# Designing a nanobody against a phosphotyrosine protein phosphatase I domain

The target is a phosphotyrosine protein phosphatase I domain-containing protein from unclassified Deltaproteobacteria.

Target sequence: MKKVIFLCLGNSCRSQMAEAFAKMYGKGIIEAYSAGARPAGYVHSHTVTVMNEVGVNLGGHTSKPIDRNFLEQMDWVVTMTRESRAVVSSLPSHIHCVHWDVDDPVFVFGKEERVLQAFRLTRDHIKKKVLALIEDIKQRD

Starting nanobody, numbered sequentially rather than by an antibody scheme: QVQLVESGGGLVQAGGSLRLSCAASGFTIRNALLAWYRQAPGKEREWVAAIHEIYDIIKYADSVKGRFTISRDNAKNTVYLQMNSLKPEDTAVYYCYVLGRHSYWGQGTQVTVSA

A model of the two together, with the target as the first chain:
């Protein structure tokens, strides 16, 4: 199995969604992890809500800091935040490093429905990215 | 036990100022999203301002930008809303909102701006 870590800013939304989808759809292919450049210390309640809407339970998920030694053990490092670029750029060249341009819904404010919709759009975007990554990993074997 | 207690509301003439406070107990505000919402009679609750230290967020609704300032005091575990150049349209109940692992609402404080 390939070790894949997903990095975002807070590890409260985007990377949690990616880890969960990778665990679900990449079973037997991917060993999935996540971390944050500035960990929030919790999984965002809206992240939990919108993932539950598609039958994905985030029970047991935690918001964690980036551990450089752990990154060096990965086969793939997927980042969604500029704040992790310095750490990622210094990794050994055998590690596949990928950047996903995925908006962080934590920066969306307004009516509750508008905010939840931003989380749903992010969820659906990340699901597509994860499914594509799984296929890329399978083809490289 | 988590509590949010708003204060600082009241009656003020147009052009005046008020400072709202929201004191939190039972958790630290440092790692949470802190926001102010308001609800005028007969209208939906609307977002006013937000602050999040870890994400470097300080944001305002267009209707209050340049007039309102959100801030926090981590030592007092309190978030503030400084409201300047108040207009009758700012009349509403103002709610403190904290979002993290869970979400919490305060009970609200009335702001009334008279012409």
């Amino acid at each position: 199995m390939k070790k894949v870590i997903f990095l975002c800013l807070g590890n409260s939304c985007r990377s949690q969604m990616a880890e969960a989808f990778a665990k679900m759809y990449g079973k037997g292919i991917i060993e999935a992890y996540s971390a944050g450049a500035r960990p929030a210390g919790y999984v965002h309640s809206h992240t939990v809500t919108v993932m539950n809407e598609v039958g994905v339970n985030l029970g047991g998920h935690t918001s964690k800091p980036i551990d450089r030694n752990f990154l060096e053990q990965m086969d793939w490092v997927v980042t969604m935040t500029r704040e992790s670029r310095a750490v990622v750029s210094s990794l050994p060249s055998h590690i596949h490093c990928v950047h996903w341009d995925v908006d962080d819904p934590v920066f969306v404010f307004g009516k509750e429905e508008r905010v939840l919709q931003a989380f749903r759009l992010t969820r659906d975007h990340i699901k597509k990215k994860v499914l594509a990554l799984i296929e890329d990993i399978k083809q490289r074997d | 036990q988590v509590q949010l207690v708003e204060s600082g509301g009241g009656l003020v003439q147009a052009g005046g100022s008020l400072r709202l406070s929201c004191a939190a107990s039972g958790f630290t505000i440092r790692n949470a999203l802190l926001a102010w919402y308001r609800q005028a009679p007969g209208k939906e609750r609307e977002w006013v301002a937000a602050i999040h230290e870890i994400y470097d967020i300080i944001k305002y609704a267009d209707s209050v930008k340049g007039r309102f300032t959100i801030s926090r005091d981590n030592a007092k575990n309190t978030v503030y809303l400084q409201m300047n150049s108040l207009k009758p349209e700012d009349t509403a109940v103002y709610y403190c909102y904290v979002l993290g692992r869970h979400s919490y609402w305060g009970q609200g404080t009335q702001v009334t701006v008279s012409a």

All structures and outcomes here are computed, not measured: each effect comes from comparing how predicted interfaces score.

## Step 1: Y55L

Binder Y55, in CDR2, rests against target L9, G10, V106 and F107 and hydrogen-bonds to target S12. With leucine in its place, the design ranks worse than the start.

The variant cannot be placed reliably on the target, so its contacts are unknown. Leucine is hydrophobic but lacks the broad ring and the hydroxyl, and either loss could matter.

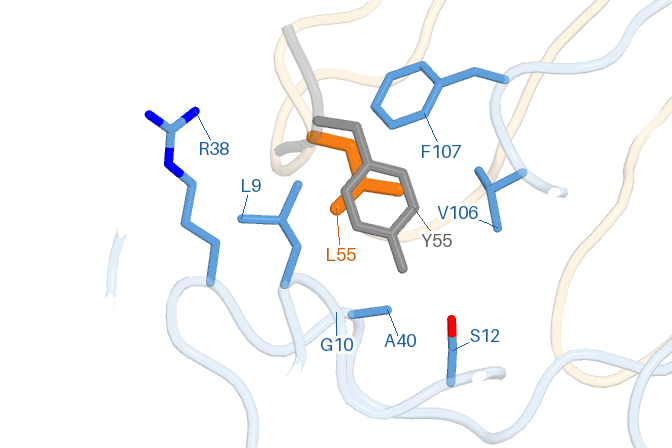
Y55L near target L9, S12 and F107, with the old side chain gray, the new one orange and target residues blue. These views use one predicted model apiece and draw its polar contacts as dashes; only those that persist from model to model count as bonds in the text.

## Step 2: Y55N

Asparagine now replaces the same tyrosine, with its nonpolar contacts and its bond to target S12. Predicted binding is reduced.

Again the modelled complex is too uncertain to read. An amide can form hydrogen bonds, but this one is probably too short and polar to cover the surface that the ring does.

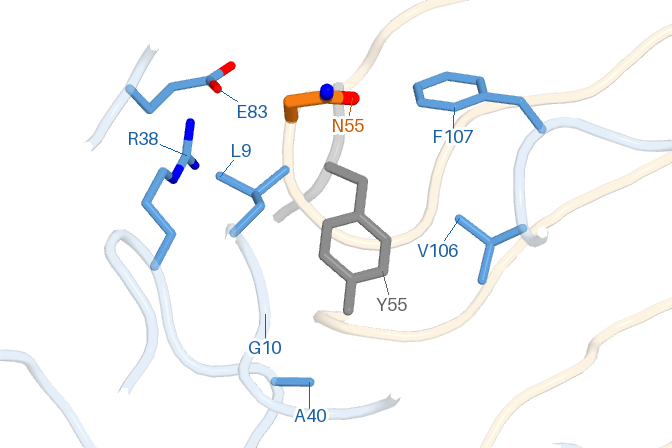
Y55N beside target L9, G10, V106 and F107.

## Step 3: A50F

Binder A50, in CDR2, sets its methyl group against target F109. The calculation disfavors phenylalanine here.

No dependable binding arrangement emerges. Binder L33, W47, I57 and K59 already surround target F109, so there may be no room for another ring.

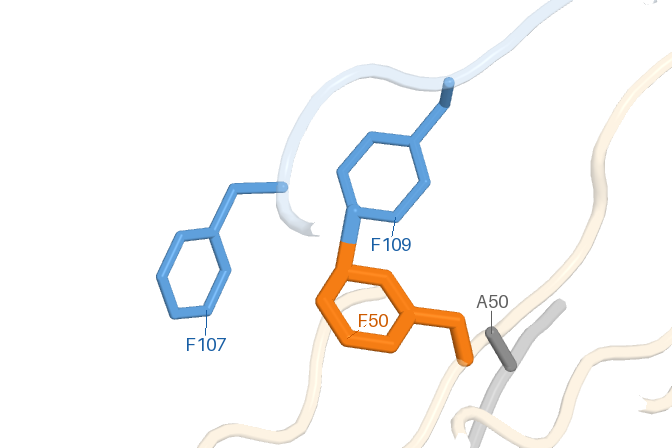
A50F with target F107 and F109.

## Step 4: Y97S

Binder Y97, at the base of CDR3, only grazes target H46. Replacing it with serine leaves predicted binding essentially unchanged, and the starting design remains the current lead.

The serine has no lasting target contact. Elsewhere, binder L99 gains a backbone hydrogen bond to target Y42 and contact with F109, while binder N31, E44 and Y55 lose their links to target Y42, K111 and V106, respectively. These shifts may offset one another.

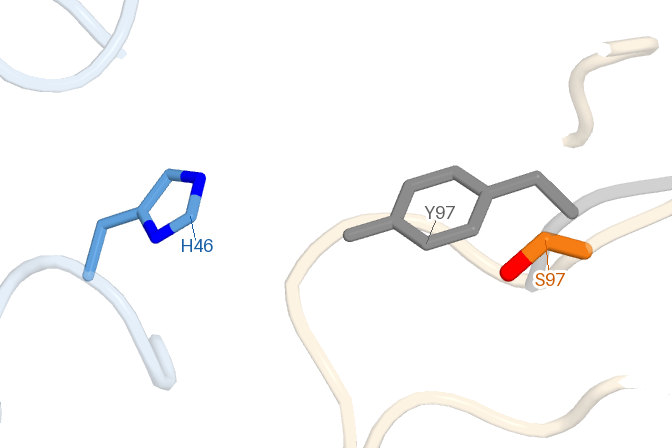
Y97S next to target H46.

## Step 5: R101Y

Binder R101, in CDR3, lies against target Y42. The tyrosine variant is inferior by the score.

Its position on the target is uncertain, so contacts cannot explain the result. Losing arginine's charge or flexibility may cost more than a new ring can offer.

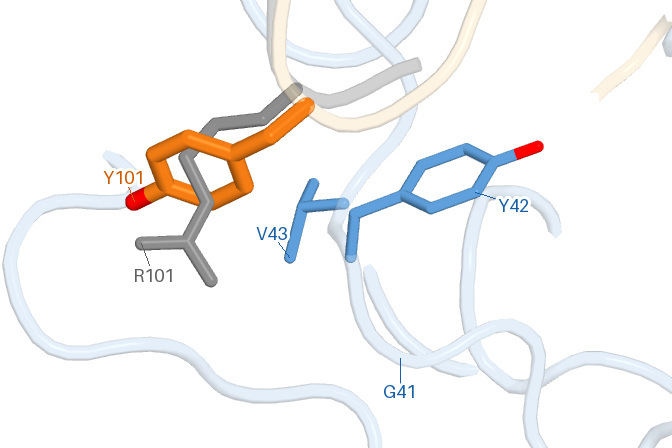
R101Y near target G41, Y42 and V43.

## Step 6: L99I

Binder L99, in CDR3, sits against target H44 and H46. Isoleucine ranks better, and the L99I design becomes the current lead.

The new residue touches the same histidines, so the contacts do not explain the gain. Isoleucine branches closer to the backbone, which may steady the loop or fit this surface more snugly.

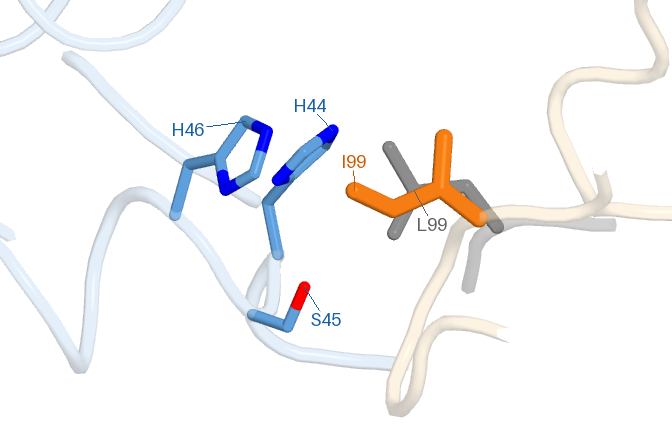
L99I with target H44, S45 and H46.

## Step 7: G100S

Binder G100, in CDR3, forms a backbone-to-backbone hydrogen bond with target S45. Serine is expected to help, and it joins L99I in the current lead.

S100 keeps that bond and adds contact with target Y42, while binder R101 loses its close contact with that ring. A small side chain plausibly fills spare space and restrains a backbone that glycine leaves flexible.

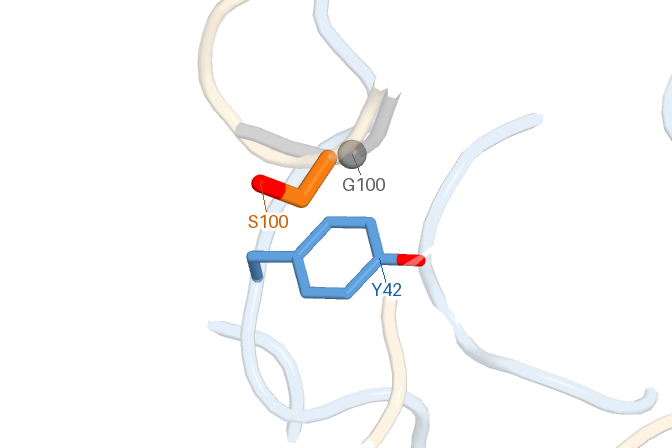
G100S beside target Y42.

## Step 8: Y55I

In the current lead, binder Y55 still covers target L9, G10, V106 and F107 and bonds to S12. Replacement by isoleucine ranks far worse.

Only the contact with target L9 survives. Together with leucine and asparagine, this suggests that the site needs tyrosine's reach, although these replacements do not separate the role of the ring from that of the hydroxyl.

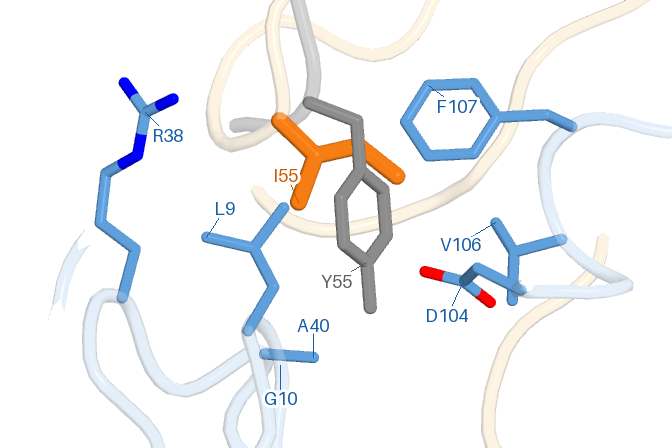
Y55I among target L9, G10, V106 and F107.

## Step 9: S100W

Binder S100 touches target Y42 and pairs its backbone with that of target S45. Tryptophan is strongly disfavored by the calculation.

The prediction settles on no trustworthy complex. Where two backbones approach this closely, there is probably room for serine but not for a bulky double ring.

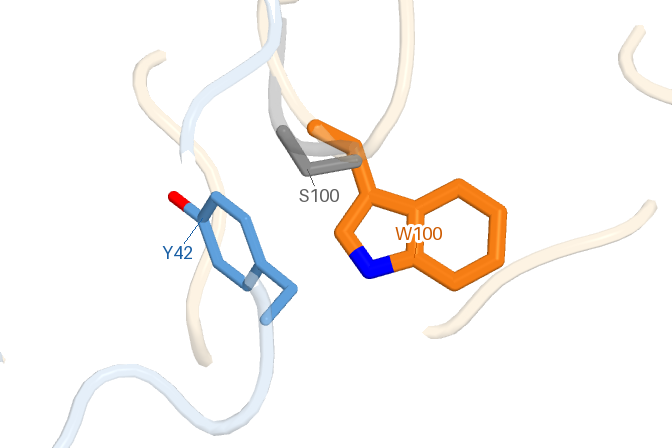
S100W next to target Y42.

## Step 10: N31L

Binder N31, in CDR1, hydrogen-bonds to the backbone of target A40 and uses its own backbone to bond to target Y42. Leucine reduces predicted binding.

L31 keeps the bond to Y42 and leans against that residue, and binder Y97 gains a hydrogen bond to target E112. However, leucine's side chain cannot bond to A40, and that loss appears to outweigh the additions.

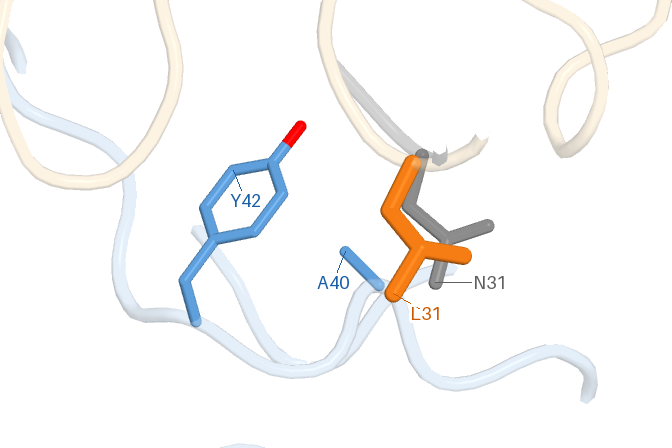
N31L with target A40 and Y42.

## Step 11: R101L

Binder R101 now only brushes target Y42, V43 and S45. Replacing it with leucine is expected to hurt.

Leucine makes the same faint contacts, which leaves the cause unclear. Since tyrosine is also disfavored here, a charged, flexible side chain may suit the edge of the interface better than a more hydrophobic one.

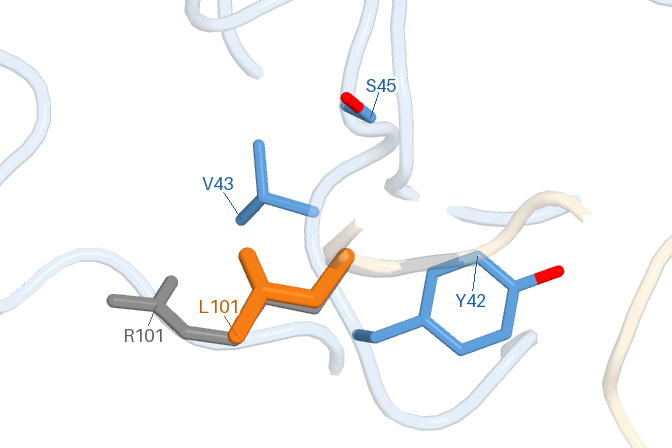
R101L near target Y42, V43 and S45.

## Step 12: S103K

Binder S103, in CDR3, has only marginal contact with target S45. With lysine, predicted binding is improved, and the current lead becomes L99I/G100S/S103K.

K103 lies against target E112 and forms a salt bridge with it. Its length and positive charge likely account for the gain, even though binder L33 loses contact with target F109, and binder Y55 with target G10.

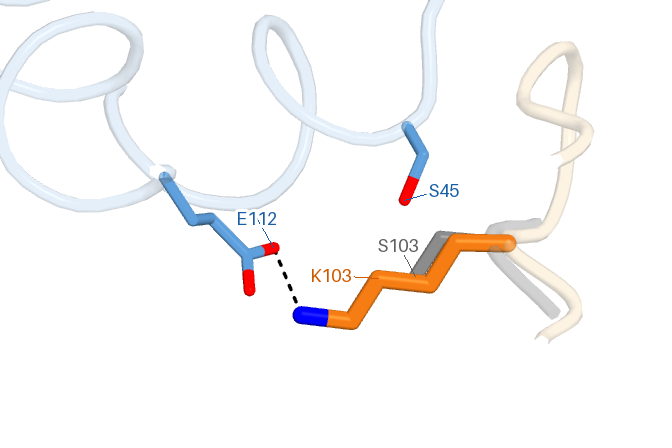
S103K with target S45 and E112.

## Step 13: L34A

Binder L34, in CDR1, makes no consistent contact with the target. The alanine variant ranks about the same and is not carried forward.

Alanine does not engage the target either, and binder K103 loses its close packing against target E112 while keeping the salt bridge. This position probably faces the nanobody's core, so a neutral interface result says little about folding stability.

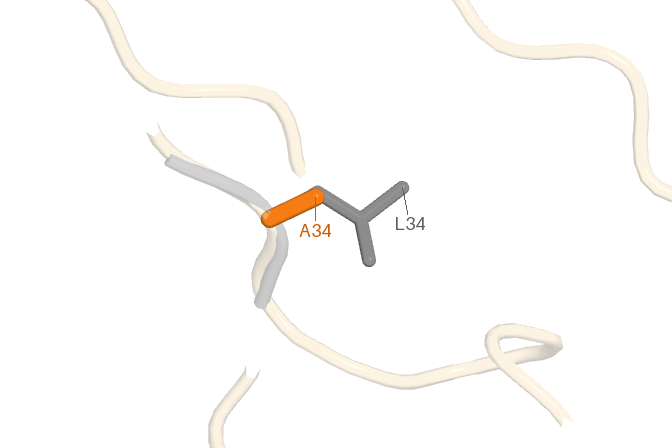
L34A, with no target residue close enough to be drawn.

## Step 14: A50F

Binder A50 still touches target F109, and phenylalanine is now tried in the L99I/G100S/S103K background. Predicted binding is greatly reduced.

F50 does contact F109, but binder I54 no longer packs against target R38. The larger ring may push CDR2 out of position, which would agree with the crowding inferred in step 3.

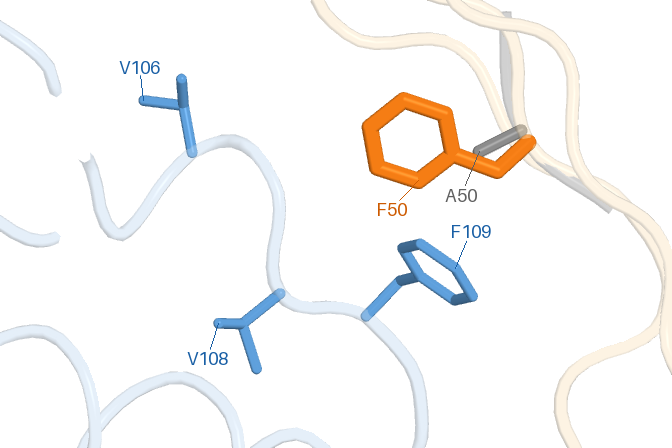
A50F beside target V106, V108 and F109.

## Step 15: I54R

Binder I54, in CDR2, rests on target R38 and bonds to it through its own backbone. Arginine is neither favored nor disfavored, so the current lead keeps isoleucine.

R54 retains that bond, shifts its packing to target P39 and hydrogen-bonds to the P39 backbone. Binder L33 regains target F109, and binder Y55 gains packing and a hydrogen bond with target R38 but loses V106. Binder N31 loses its bond to target A40. The exchanges seem to balance.

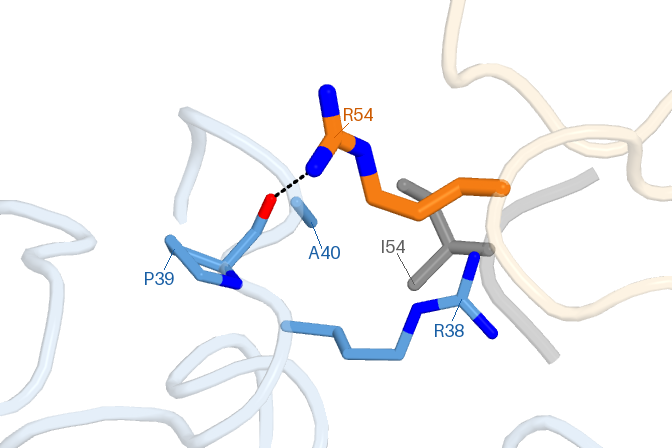
I54R with target R38, P39 and A40.

## The final design

The best design is L99I/G100S/S103K. It ranks far better than the start, and its interface is predicted with confidence.

Final sequence: QVQLVESGGGLVQAGGSLRLSCAASGFTIRNALLAWYRQAPGKEREWVAAIHEIYDIIKYADSVKGRFTISRDNAKNTVYLQMNSLKPEDTAVYYCYVISRHKYWGQGTQVTVSA

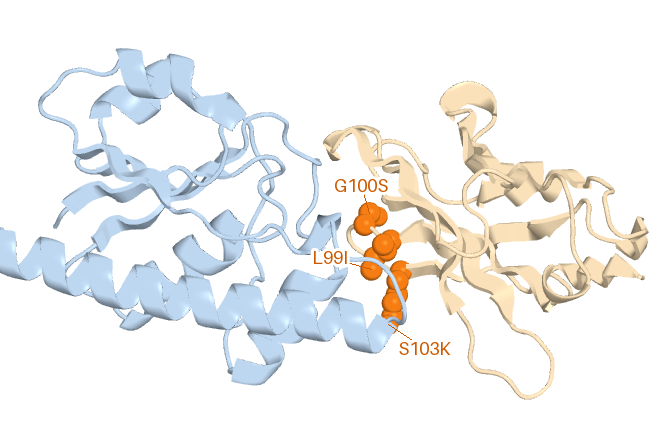
The final complex, with the target pale blue, the binder pale orange and the side chains of L99I/G100S/S103K as orange spheres.

## What this target wants from a binder

In CDR2, the predictions favor tyrosine at binder position 55, spanning target L9, V106 and F107 and bonding to S12. They also favor a small residue at position 50, where alanine joins binder W47, I57 and K59 around target F109.

In CDR3, they favor isoleucine at 99 against target H44, S45 and H46, serine at 100 beside target Y42 with its backbone bonded to S45, and lysine at 103 paired with target E112. In CDR1, asparagine at 31 supplies a hydrogen bond to the backbone of target A40.

The modelled interface also includes salt bridges from binder D56 to target R38 and from binder E44 to target K111, plus a hydrogen bond from binder Y37 to the backbone of target G110. No replacement tests these positions. Binder positions 34, 54 and 97 each tolerate the one replacement tried.

The predictions argue against shrinking binder Y55, placing bulky rings at 50 or 100, exchanging N31 for leucine, or replacing R101 with leucine or tyrosine.